The target is a VOC domain-containing protein from a Dehalococcoidia bacterium.

Target sequence: MEHVTVIRGINHAGFVVRDFEAAVRFYEEIVGLRVLDLLERTGASISQVVGYENAHLRIAKMAAEGEEHFLELIEYVRPTAGERASEERAIIGGSHVGFIVDDIQTVFERVVANGAIEMNPPANIGPGRWACYMQDPEGNWIEFIQQD

Starting nanobody, numbered sequentially along the chain: QVQLVESGGGSVQAGGSLRLSCAASGSLGSGYIVGWFRQAPGKEREGVAALSQSIGMTYYADSVKGRFTVSLDNAKNTVYLQMNSLKPEDTALYYCAAQAPGEFTSVEPGFMDYWGQGTQVTVSA

Predicted structure:
Amino acid sequence: MEHVTVIRGINHAGFVVRDFEAAVRFYEEIVGLRVLDLLERTGASISQVVGYENAHLRIAKMAAEGEEHFLELIEYVRPTAGERASEERAIIGGSHVGFIVDDIQTVFERVVANGAIEMNPPANIGPGRWACYMQDPEGNWIEFIQQD
Amino acid sequence: QVQLVESGGGSVQAGGSLRLSCAASGSLGSGYIVGWFRQAPGKEREGVAALSQSIGMTYYADSVKGRFTVSLDNAKNTVYLQMNSLKPEDTALYYCAAQAPGEFTSVEPGFMDYWGQGTQVTVSA
């Protein structure tokens, strides 16, 4: 038997959020992503997919202009999402999402002034490469990367 | 079964304003998504603005953000599109659309259940 199935790429990354409307506003108005879609899911199909009885999800798909890969913001209306176990970045199972930016200092100052929880200001990590880490207002880890 | 009838289209000079209305034949209950789409000659239909009542949020295409506002008057079963600072690029046939409540809802045009016949908006330079 011949296997011809191939992974064609990363489609999206997901963050679970408590305050759906505020999270969408943060990523749209402060980070600068575009809303591609707003979805709501209930019923047996989504319940089977996520493994919770009577699941109810609100979902926003967000992406940079011209990009097809997206950030998925998910509110679990039912069941209500639990609290994260740790705020530590160096923890097994931890994750983050990196965003490419043209002016990392300007973006850093904007997001920190508007509810992001600062970890470190932009730092040089190689020739022409700068990065900074922080948490969004929900505590999800994000990174900005300037390349040039 | 919901019928949608658009009105308020017309001709206007650039910089002007128009308000489109979309009367629904029945209640657009709290689970409906309602919105506006447009199609210019030779182009594909595109989303302009939509309101998801159950989420309580609105969607706007980048090209119209800050200029257009979608709203729903539940008492009149009427969806509105307020269009300000109109540009020649806004010239198109504008459609009202609605999506019934269900286990899956989305603001994308492919998921709309009901469509109006459209109203023409023409913006001259």

All structures and outcomes here are computed predictions, not laboratory measurements.

## Candidate 1: E103N

In the binder's CDR3, E103 lies against target T42 and G43 and forms a backbone hydrogen bond with T42. What happens with E103N?

Result: The candidate ranks lower than the starting design, which remains the baseline. No reliable binding pose emerges, so whether the lost charge or the shorter side chain matters is unclear.

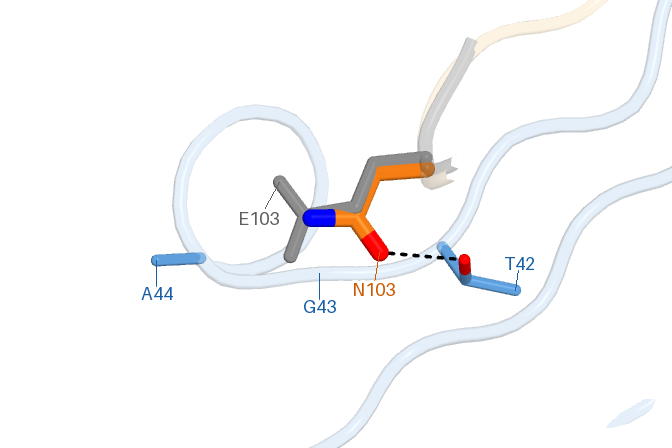
E103N near target T42, G43 and A44, with the old side chain gray, the new one orange and target residues blue. Each close-up shows one of several predicted models, with close polar atoms joined by dashes; some don't hold up in repeat predictions, and the text doesn't count them.

## Candidate 2: S54K

Binder S54, in CDR2, hydrogen-bonds to target E40 and, through its backbone, to target R58. How does S54K fare?

Result: It underperforms badly in silico and is dropped. The complex cannot be modelled with confidence. Lysine could in principle pair with E40, but it may be too long for this spot or repelled by R58.

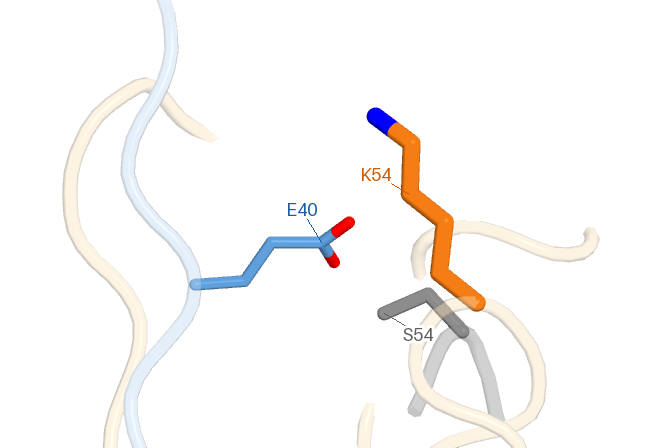
S54K beside target E40.

## Candidate 3: F104N

The ring of binder F104, in CDR3, rests on target L39 and R41. What does F104N do?

Result: The modelled interaction gets stronger, and this becomes the baseline. N104 keeps the R41 contact but leaves L39, while binder I55 loses touch with target L38. A polar side chain may suit the charged R41 better than a hydrophobic ring does.

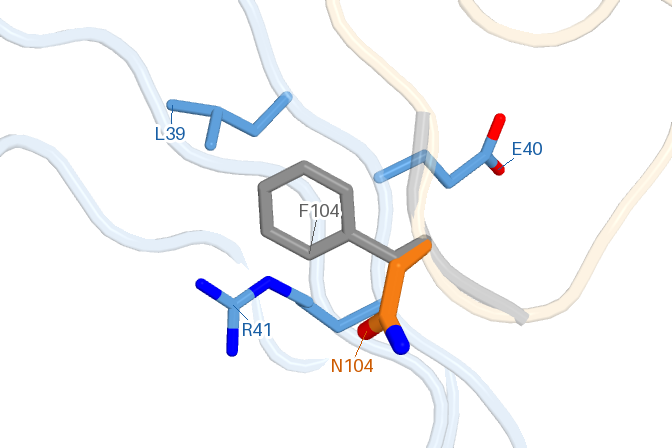
F104N with target L39, E40 and R41.

## Candidate 4: E103R

Binder E103 still sits against the target's T42–G43 loop. What if E103R reverses its charge?

Result: The candidate ranks far lower and is discarded. As with asparagine, no trustworthy pose is found. Both substitutions remove a negative charge, hinting that the acid is useful here.

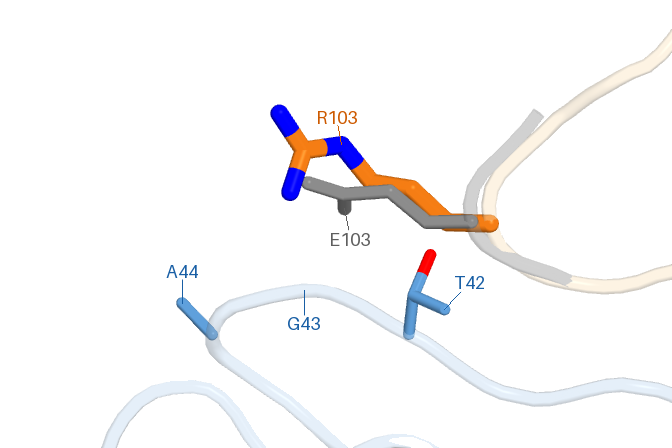
E103R near target T42, G43 and A44.

## Candidate 5: S54G

S54G removes the binder side chain that hydrogen-bonds to target E40. How does the complex respond?

Result: The ranking is essentially unchanged, and the baseline keeps serine. The E40 bond disappears, the backbone bond to target R58 remains, and binder I55 gains contact with target L38 and L39. Given the lysine result, small size seems more important here than the hydroxyl.

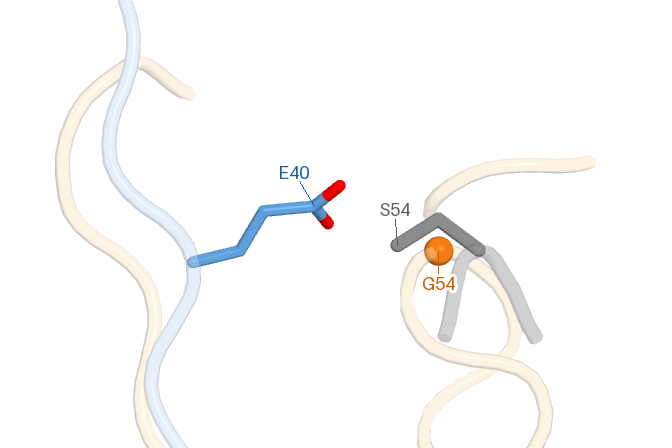
S54G beside target E40.

## Candidate 6: S52F

Binder S52, in CDR2, makes no consistent contact with the target. What comes of S52F?

Result: It outperforms the baseline in silico and is carried forward with N104. The ring lies against target L38, L39 and E40, and binder M57 now reaches L38 too. Phenylalanine probably covers a partly hydrophobic stretch of strand that serine leaves unused.

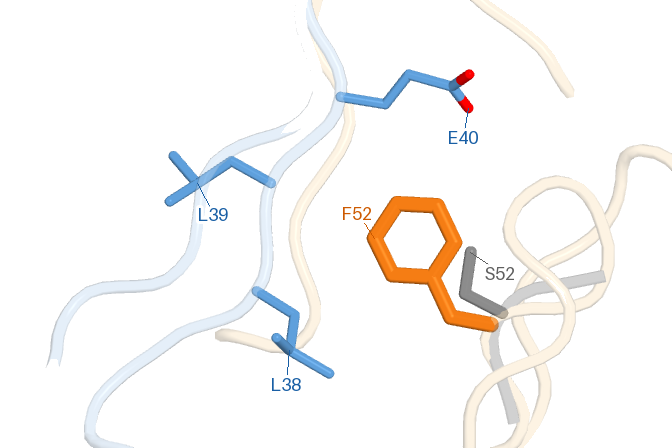
S52F with target L38, L39 and E40.

## Candidate 7: T105F

Binder T105, in CDR3, forms a backbone-to-backbone hydrogen bond with target E40. What is the effect of T105F?

Result: The candidate is expected to be a much weaker binder, so threonine stays. No dependable pose is obtained. A bulky ring may keep the backbones from pairing, and threonine's β-branched shape may also favor the extended conformation that such pairing needs.

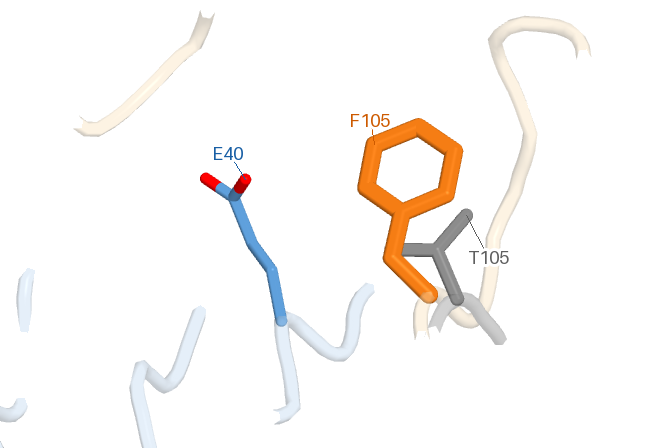
T105F beside target E40.

## Candidate 8: G56K

Binder G56, in CDR2, only grazes target E21. Does G56K change the picture?

Result: It is predicted to destabilize the complex greatly and is not kept. Lysine also just brushes E21, forming no salt bridge. Binder V107 gains a backbone hydrogen bond to target D37, but binder F52 loses target L39 and E40, and binder I55 loses target F20. Glycine may permit a loop shape that positions both neighbors.

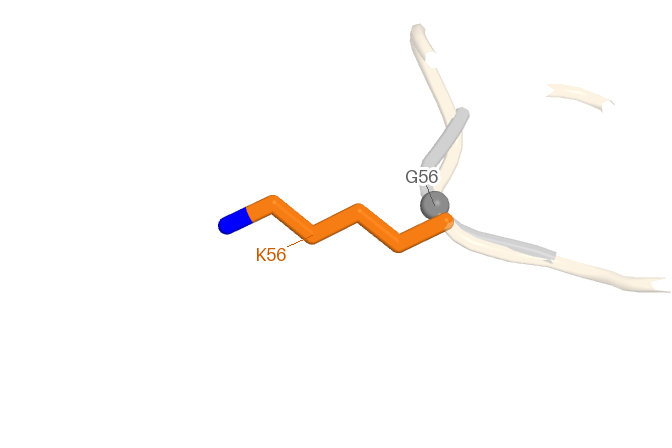
G56K, with no target residue close enough to be drawn.

## Candidate 9: E103H

Binder E103 contacts target T42 and G43, with a backbone bond to T42. How does E103H compare?

Result: The modelled interaction gets weaker, so glutamate stays. Histidine preserves those contacts and even adds a hydrogen bond to T42, so the contacts do not explain the decline. Every replacement tried here loses the negative charge, which may be the common cause.

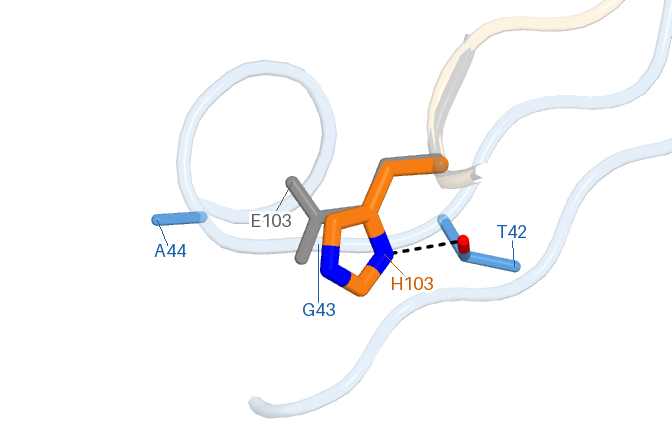
E103H near target T42, G43 and A44.

## Candidate 10: E108R

Binder E108, in CDR3, touches target D37, placing like charges close together. What follows from E108R?

Result: The substitution is predicted to stabilize the complex and joins F52 and N104 in the baseline. R108 still touches D37. No steady salt bridge appears in this model, so relief of charge repulsion is the likeliest reason.

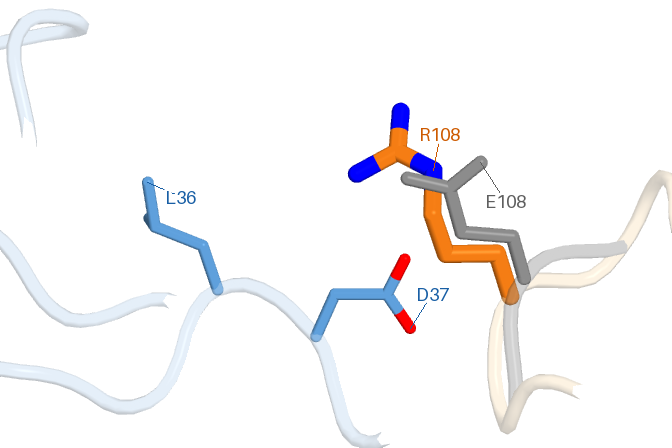
E108R with target L36 and D37.

## Candidate 11: N104E

In the current baseline, binder N104 both touches and hydrogen-bonds to target R41. Where does N104E rank?

Result: It ranks about level, and asparagine is retained. E104 touches R41 without a hydrogen bond or salt bridge. Elsewhere, binder R108 gains a salt bridge to target D37, and binder S106 loses target L39. Either polar residue seems acceptable, with no evident reward for the charge.

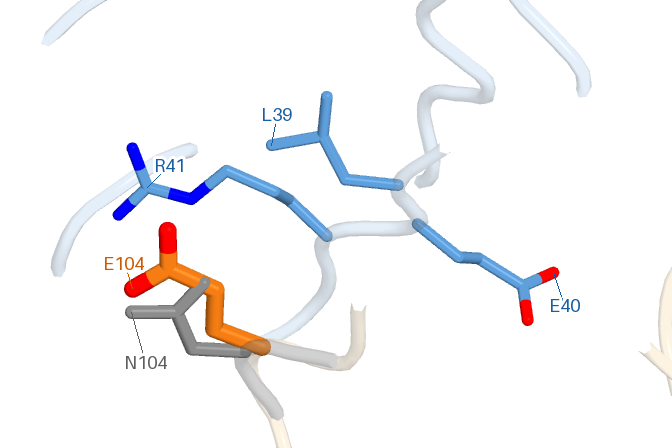
N104E with target L39, E40 and R41.

## Candidate 12: F52L

Binder F52 spans target L38, L39 and E40. What happens with F52L, a smaller hydrophobic side chain?

Result: The candidate underperforms in silico, and phenylalanine stays. Leucine reaches only L38. Binder S106 also loses target L39, although binder T105 gains a hydrogen bond to the backbone of target E40. Hydrophobicity alone appears insufficient: the broad ring covers surface that both leucine and serine miss.

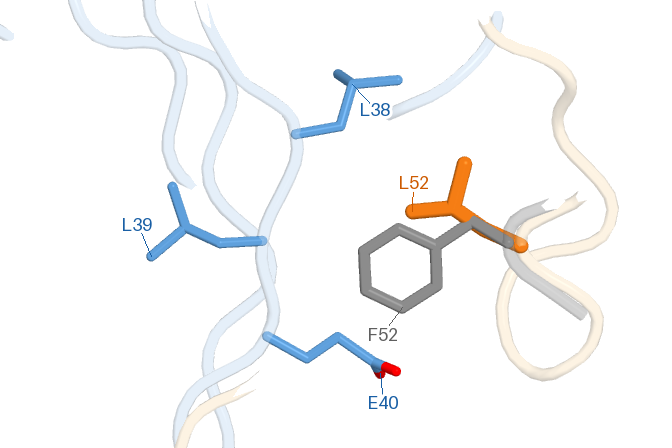
F52L with target L38, L39 and E40.

## Candidate 13: P109A

Binder P109, in CDR3, has no lasting contact with the target. Does P109A make a difference?

Result: The modelled interaction is about as strong as before, and the baseline stands. Alanine makes no steady contact either, and proline's rigidity seems dispensable here.

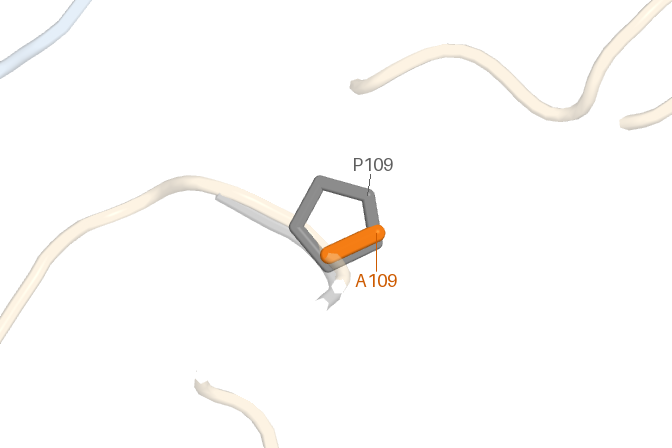
P109A, with no target residue near enough to be drawn.

## Candidate 14: I55D

Binder I55, in CDR2, sits against target F20, E40 and R58. How does I55D perform?

Result: It ranks far lower and is set aside. Aspartate forms a salt bridge with R58 but leaves F20 and lies near the like-charged target E21. Binder F52 loses target L39 and E40, and binder S54 loses its E40 bond, while binder K65 gains packing against target E28. The salt bridge apparently cannot make up for the lost hydrophobic fit.

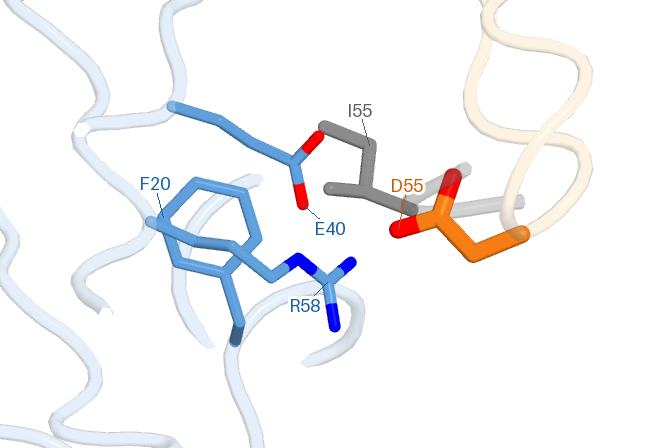
I55D with target F20, E40 and R58.

## Candidate 15: I55R

I55R places a positive charge where the binder's isoleucine meets target F20, E40 and R58. What does that do?

Result: A much weaker binder is expected, so isoleucine stays. Arginine forms salt bridges with target E21 and E75, but sits against the like-charged R58 and gives up F20. Binder S106 also loses target L39. Either charge meets a repelling neighbor and forfeits F20, suggesting that this site prefers a neutral, hydrophobic side chain.

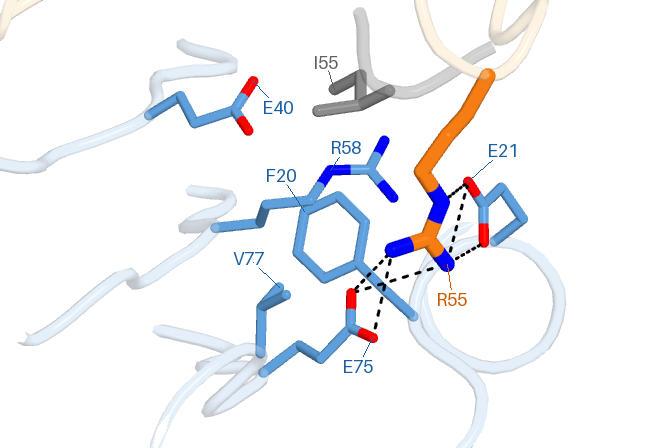
I55R with target F20, E21, E40, R58, E75 and V77.

## Candidate 16: S106I

Binder S106, in CDR3, hydrogen-bonds to target D37 and touches target L39. What is the outcome of S106I?

Result: The modelled interaction gets far weaker, and serine is kept. Isoleucine touches both residues but cannot form that hydrogen bond. Binder R108 gains a salt bridge to D37, yet binder I55, Y59 and V107 lose contact with target E40, V35 and D37, respectively. The missing hydroxyl and added bulk probably unsettle the fit along the strand.

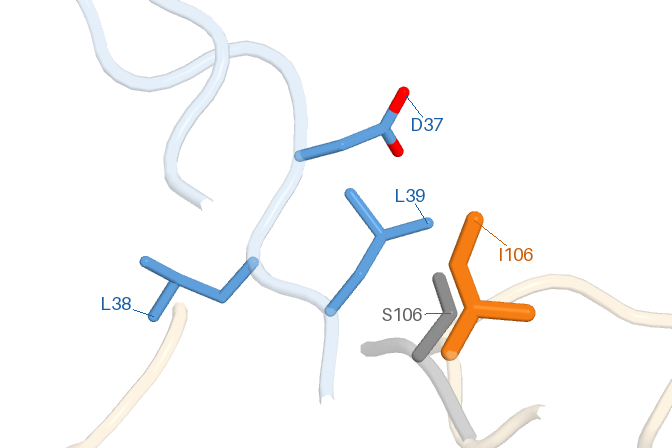
S106I with target D37, L38 and L39.

## What this target wants

The best design combines S52F, F104N and E108R, and ranks far higher than the start, with a confidently predicted interface.

Final sequence: QVQLVESGGGSVQAGGSLRLSCAASGSLGSGYIVGWFRQAPGKEREGVAALFQSIGMTYYADSVKGRFTVSLDNAKNTVYLQMNSLKPEDTALYYCAAQAPGENTSVRPGFMDYWGQGTQVTVSA

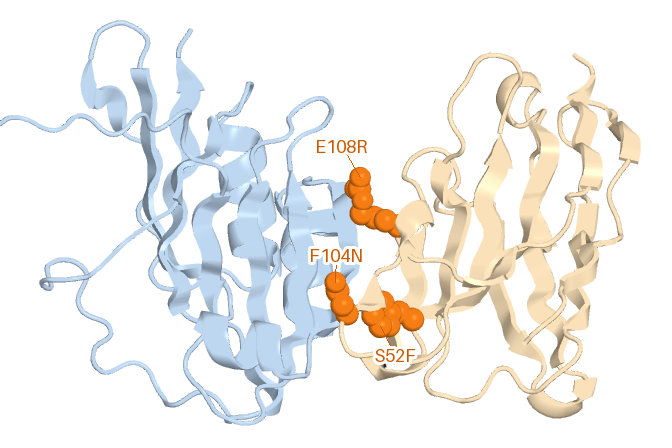
The final complex, with the target pale blue, the binder pale orange and side chains that differ from the start as orange spheres.

The predictions favor a CDR3 that runs along the target from D37 to T42, with binder V107, T105 and E103 bonding backbone to backbone with target L38, E40 and T42, respectively. Within CDR3, they favor glutamate at 103, a polar residue at 104, threonine at 105, serine at 106 to bond with target D37, and arginine over glutamate at 108.

In CDR2, they favor an aromatic ring at 52 over target L38 to E40, a small residue at 54, hydrophobic isoleucine at 55 against target F20, and glycine at 56. Other contacts go untested: binder M57 on target F20, E21, V24 and L38, binder Y59 on target V35, and framework salt bridges from binder D62 and K65 to target R34 and E28.

The predictions argue against bulk at binder positions 54, 56, 105 and 106, either charge at 55, and giving up the acid at 103. A new salt bridge is unlikely to help if it costs the packing around it.